A minibinder against the arsenical resistance operon repressor ArsD

Target, bacterial ArsD: MKKLEVFDPAMCCSTGVCGVEVDPVLAQFSADLKWVAEQGIHVERHNLGQEPQAFAANPTVLKEIETGLDRLPIILLDGHVITTGVYPSRQQLAQKLDIKLTLEDKPPVESGSCCTPKSGCC

Starting binder, 68 residues: GLSIKELIRKAKEIMKKSPDEILKKIIKIVIKLYEKKHPDDDDDDDESEEDRKRKRLLERWIRILEQQ

This is the structural model for those sequences.
């Protein structure tokens, strides 16, 4: 059974609230992790501000943050780093975890697109 | 609140008393990262957003160690 470990940076959003609202990027990633867990993968998530002991107990994570805290978030698959410094998309998670992505699992609208109505790109 | 240097000094003192060797490792890393970016900083005239984040981390971790 594969184990996915997510080590989040210490942010004001560690409780799921950044200011008065939930961060949409973090909300989407949280949904993606739930989807990963539904695929039978054991998912653990730790926040540096709330659970520093989880970071300290993982020598791979300690080695990464020795270069800087901007290496967070760090995502491990079975103890091996698969991403640092970014939250991967659901497609990237599926690819790294060797999970088949079904059509109903894809909210792919605007994925990789540069266009938003506000930016004037489209 | 305490300055980042005062928090670091307090953290080092508390770590000498704490049996939690695992948490001490992460605190030492954060202190080392600060000292590496400020190797001989005698004036902390402007506090960066990164330094504010480090202060909050150290304060939280000191509380955890004190409760042990």
């Amino acid at each position: 059974m594969k184990k996915l470990e997510v080590f989040d940076p210490a942010m004001c959003c560690s409780t799921g609230v950044c200011g008065v609202e939930v961060d949409p990027v973090l909300a989407q990633f949280s949904a993606d992790l739930k989807w990963v867990a539904e695929q039978g993968i054991h998912v653990e998530r730790h926040n540096l501000g709330q659970e520093p002991q989880a970071f300290a107990a993982n020598p791979t994570v300690l080695k990464e943050i020795e270069t800087g805290l901007d290496r967070l978030p760090i995502i491990l698959l079975d103890g091996h780093v698969i991403t640092t410094g970014v939250y991967p998309s659901r497609q990237q998670l599926a690819q790294k975890l060797d999970i088949k992505l079904t059509l109903e699992d894809k909210p792919p609208v605007e994925s990789g697109s540069c266009c938003t109505p506000k930016s004037g790109c489209c | 609140g305490l300055s980042i240097k005062e928090l670091i000094r307090k953290a080092k003192e508390i770590m000498k008393k704490s049996p939690d060797e695992i948490l001490k490792k992460i605190i030492k890393i954060v202190i080392k990262l600060y000292e590496k970016k400020h190797p001989d900083d005698d004036d902390d005239d402007d506090e960066s957003e990164e330094d504010r984040k480090r202060k909050r981390l150290l304060e939280r971790w000191i509380r955890i160690l004190e409760q042990q």

The site comprised ArsD helix residues P52, F55, A56, A57, L62, I65, E66 and L69, with loop residues A10, L48, G49 and G68. The binder met this largely nonpolar surface with its second and third helices. All structures and outcomes here were computed, and none was confirmed by experiment. Each mutant was made from the best binder so far, called the parent.

The first mutant was I22M+L57V. I22 in helix 2 lay against target A56 and A57, and L57 in helix 3 against target A10 and L48. Predicted binding resembled that of the parent, which was retained. M22 kept both alanines, the shorter V57 reached only A10, and binder V30 gained target L69, suggesting some tolerance for nonpolar swaps.

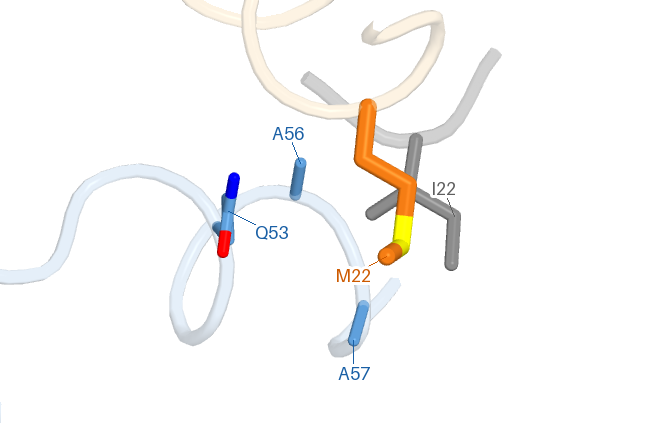
I22M near target Q53, A56 and A57, with the old side chain gray, the new one orange and target residues blue. Only one of the repeated predictions is pictured each time, with dashes for its possible hydrogen bonds; the text follows the consensus of the predictions, so the two can differ.

K53E reversed the charge of a helix 3 residue that had no steady target contact. In the model, it left the binder no better or worse at binding, and it was not kept. E53 reached target A10 and M11 while binder I22 lost target A57, changes that may have offset each other.

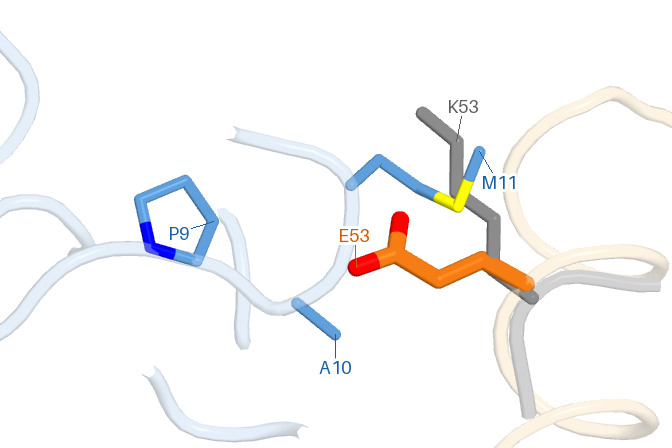
K53E near target P9, A10 and M11.

I29K replaced a helix 2 isoleucine that rested on target L62, I65 and E66. Relative to the parent, predicted binding deteriorated. The mutant could not be placed reliably on ArsD. Although E66 offered an opposite charge, the neighboring leucine and isoleucine probably made a poor setting for lysine.

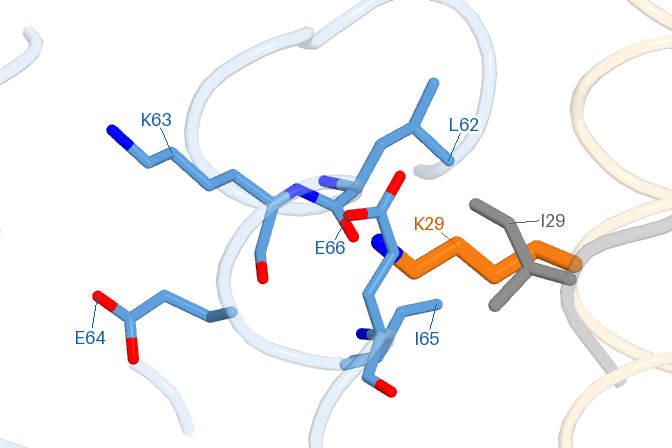
I29K, overlaid on the parent's pose, near target L62, I65 and E66.

R60T+W61R changed two neighbors in helix 3. R60 touched target G49 and hydrogen-bonded to its backbone, while W61 lay against target L48 and P52 and bonded to the L48 backbone. The prediction placed this mutant below the parent, with no dependable binding geometry. Disrupted backbone bonds and the loss of the aromatic ring were plausible causes, though neither mutation was tested alone.

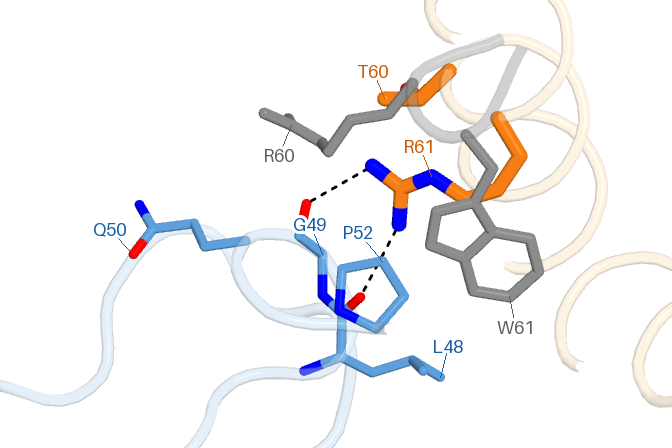
R60T+W61R near target L48, G49, Q50 and P52.

I22E+K32R altered helix 2, where I22 touched target A56 and A57 and K32 had no steady partner. Binding was expected to increase, and this mutant became the parent. E22 kept both alanines and R32 found no partner, while binder K25 lost target L62 and binder I26 lost target I65. These contacts did not explain the gain.

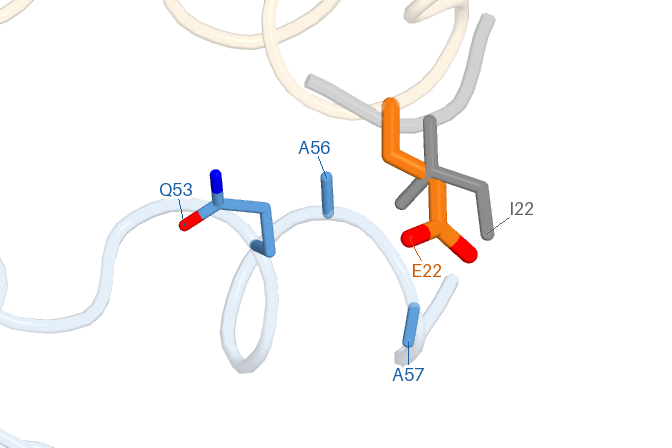
I22E near target Q53, A56 and A57.

I64M changed a helix 3 residue that, in this parent, only grazed target Q53. Predicted binding surpassed that of the parent, and the mutation was carried forward. M64 settled against target P52, probably because its longer, flexible side chain reached the proline ring more easily than branched isoleucine.

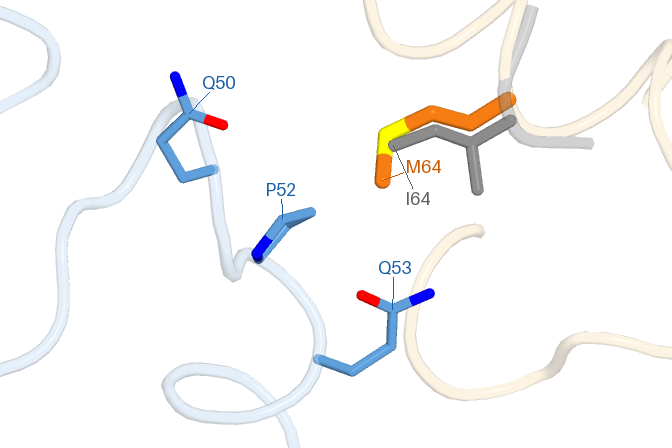
I64M near target Q50, P52 and Q53.

E22H+L57K replaced E22, now against target Q53 and A56, and L57, against target A10. In the model, the pair left the binder far worse at binding, and no reliable complex emerged. Since valine had been tolerated at binder position 57, a charge beside a nonpolar patch was a plausible cause, but removing E22 could also have contributed.

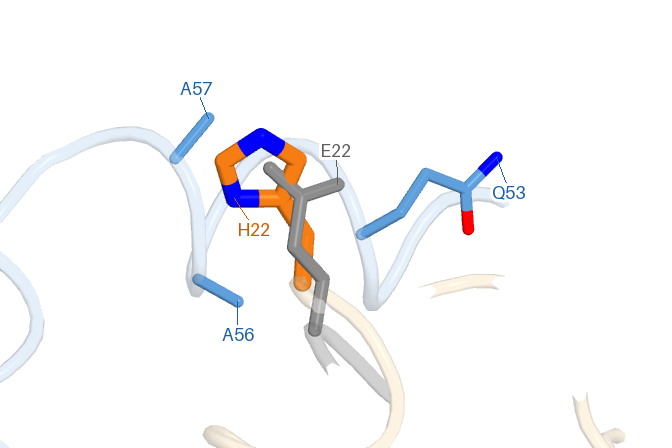
E22H near target Q53, A56 and A57.

L23E+L33R changed both ends of the helix 2 binding face, where L23 touched target P52 and L33 touched target G68 and L69. Predicted binding deteriorated sharply relative to the parent. The binder's placement became uncertain, likely because charged groups are costly to bury where leucines had covered nonpolar surface. Either mutation could have been responsible.

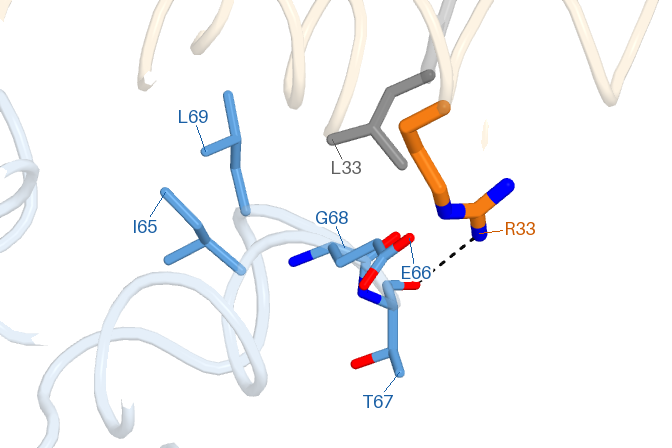
L33R near target I65, E66, T67, G68 and L69.

I29H put an imidazole ring where the helix 2 isoleucine now touched target I65 and E66. The prediction placed it below the parent. H29 kept both partners, but binder I26 traded target F55 and A56 for L48, while binder E22 gained target A57 and binder K25 gained target L62. Together with I29K, this suggested that position 29 preferred an aliphatic side chain to a polar one.

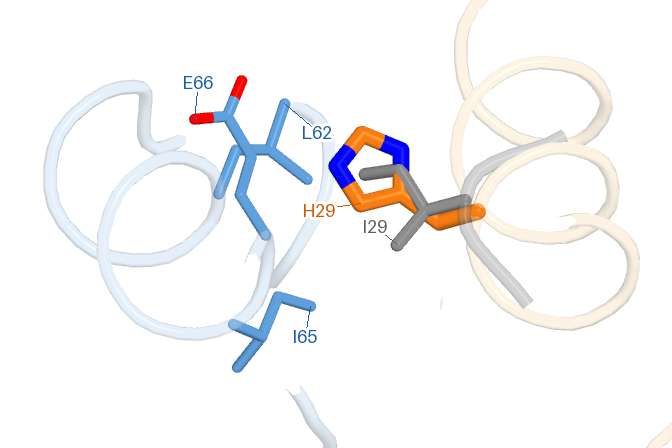
I29H near target L62, I65 and E66.

L2P+W61Y changed L2, a loop residue with no steady target contact, and W61, which lay on target L48 and P52. Binding was expected to increase, and both mutations passed into the new parent. Y61 stayed on P52 and hydrogen-bonded to the L48 backbone, a bond W61 had made at the start but lacked by this stage. That bond was a likely reason, although an indirect effect of P2, still off the interface, could not be excluded.

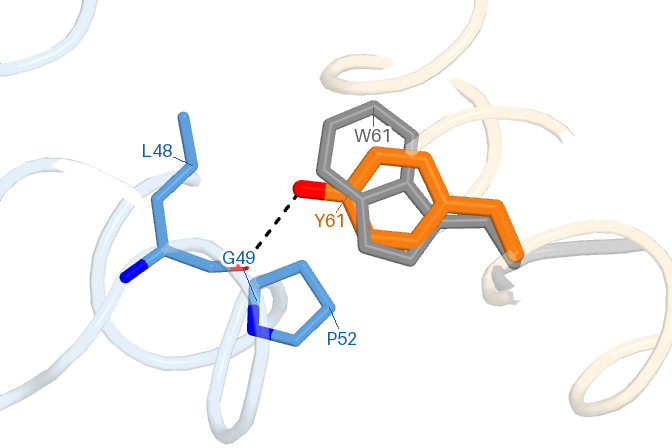
W61Y near target L48, G49 and P52.

D20L+L23K replaced loop residue D20, which hydrogen-bonded to target Q53, and L23, which covered target P52. Predicted binding trailed far behind that of the parent, without a trustworthy arrangement of the complex. Leucine could not supply the side-chain hydrogen bond, and lysine brought charge to the proline. Both mutants that charged position 23 fared badly, though each carried a second mutation.

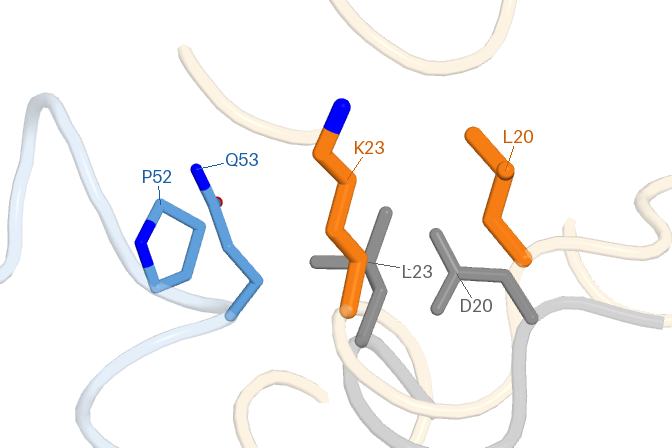
D20L+L23K near target P52 and Q53.

I26M+L57F changed I26, in mid-helix 2 against target P52, F55 and A56, and L57, against target A10 and L48. In the model, the binder became far worse at binding and had no well-defined position. Both replacements were nonpolar, so the likely problem was shape or bulk at one or both sites.

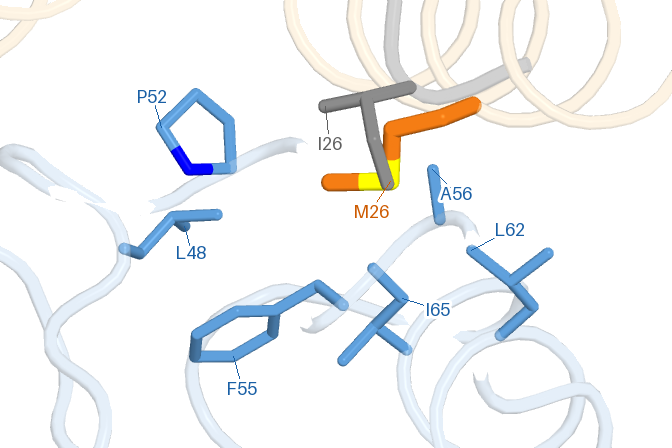
I26M near target L48, P52, F55, A56, L62 and I65.

R56M removed a charge from a helix 3 position with no steady target contact. Predicted binding persisted essentially unchanged, and the parent was retained. M56 only brushed target M11, probably too lightly to matter.

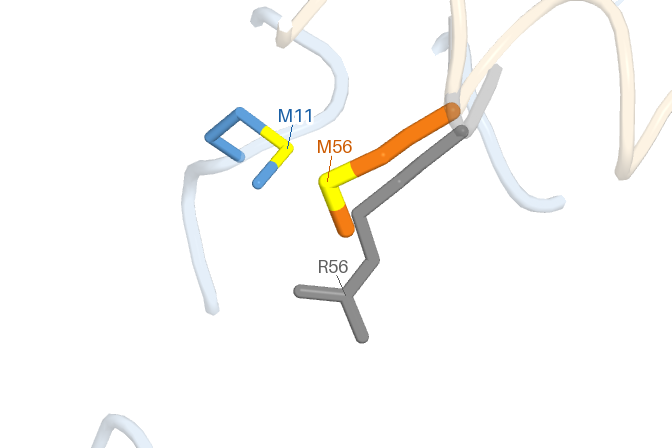
R56M near target M11.

Y34F+E35R removed a hydroxyl and reversed a charge in helix 2, at residues without steady target contacts. The prediction placed the pair below the parent. Neither new residue engaged ArsD, so the contacts left this loss unexplained.

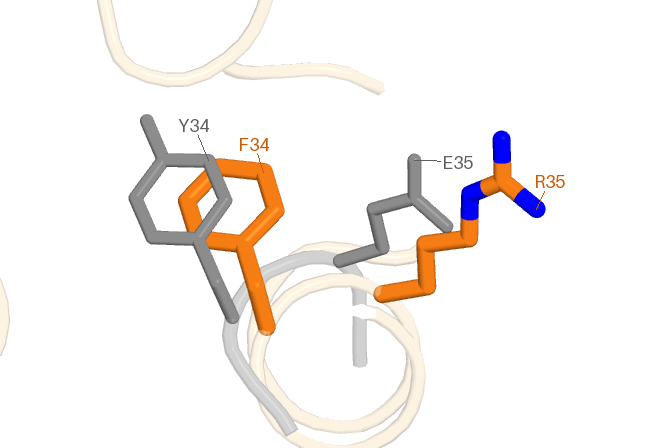
Y34F+E35R, with no target residue close enough to be drawn.

I8V+M64I shortened I8, off the interface in helix 1, and restored isoleucine where M64 touched target P52. Binding was expected to decrease relative to the parent. Neither V8 nor I64 made a steady contact, and binder D20 lost its hydrogen bond to target Q53. This agreed with the earlier advantage of methionine, though I8V may have contributed.

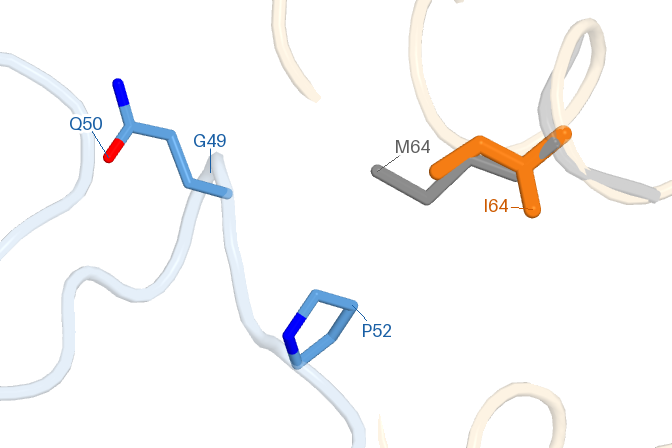
M64I near target G49, Q50 and P52.

D46P+R54Y changed D46 in a loop and R54 in helix 3, neither of which had a steady target partner. Predicted binding surpassed that of the parent, and both mutations were kept. Y54 lay against target L69, plausibly extending the nonpolar interface. P46 made no steady contact but might have stiffened the loop, and the two effects were not separated.

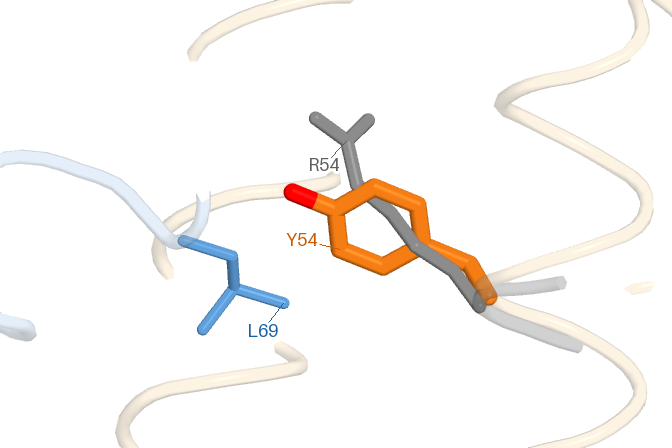
R54Y near target L69.

The best design carried L2P+I22E+K32R+D46P+R54Y+W61Y+I64M. It had a confidently modelled interface and was predicted to bind far better than the starting binder.

Final binder: GPSIKELIRKAKEIMKKSPDEELKKIIKIVIRLYEKKHPDDDDDDPESEEDRKYKRLLERYIRMLEQQ

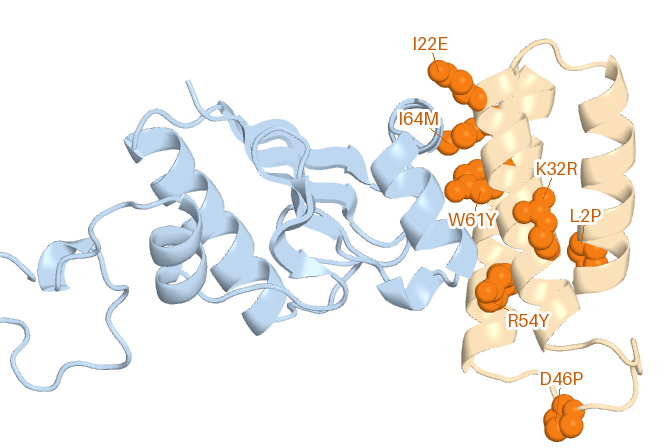
The final complex, with the target pale blue, the binder pale orange and side chains that differ from the start as orange spheres.

The predictions favored an aliphatic face on binder helix 2, with L23 on target P52, I26 on target P52, F55 and A56, I29 on target I65 and E66, and L33 on target G68 and L69. On helix 3, they favored tyrosine at 61, covering target P52 and bonding to the target L48 backbone, and methionine at 64, reaching target Q50 and P52. Binder Y54 beside target L69, and acidic D20 and E22 beside target Q53, appeared to suit the edges of the site. Among the gains, only that of M64 was isolated by a single mutation.

The predictions argued against lysine or histidine at binder position 29. From paired mutations, and so less certainly, they also argued against charges at 23, 33, 57 or 61, against removing D20 or R60, and against reshaping I26 while enlarging L57.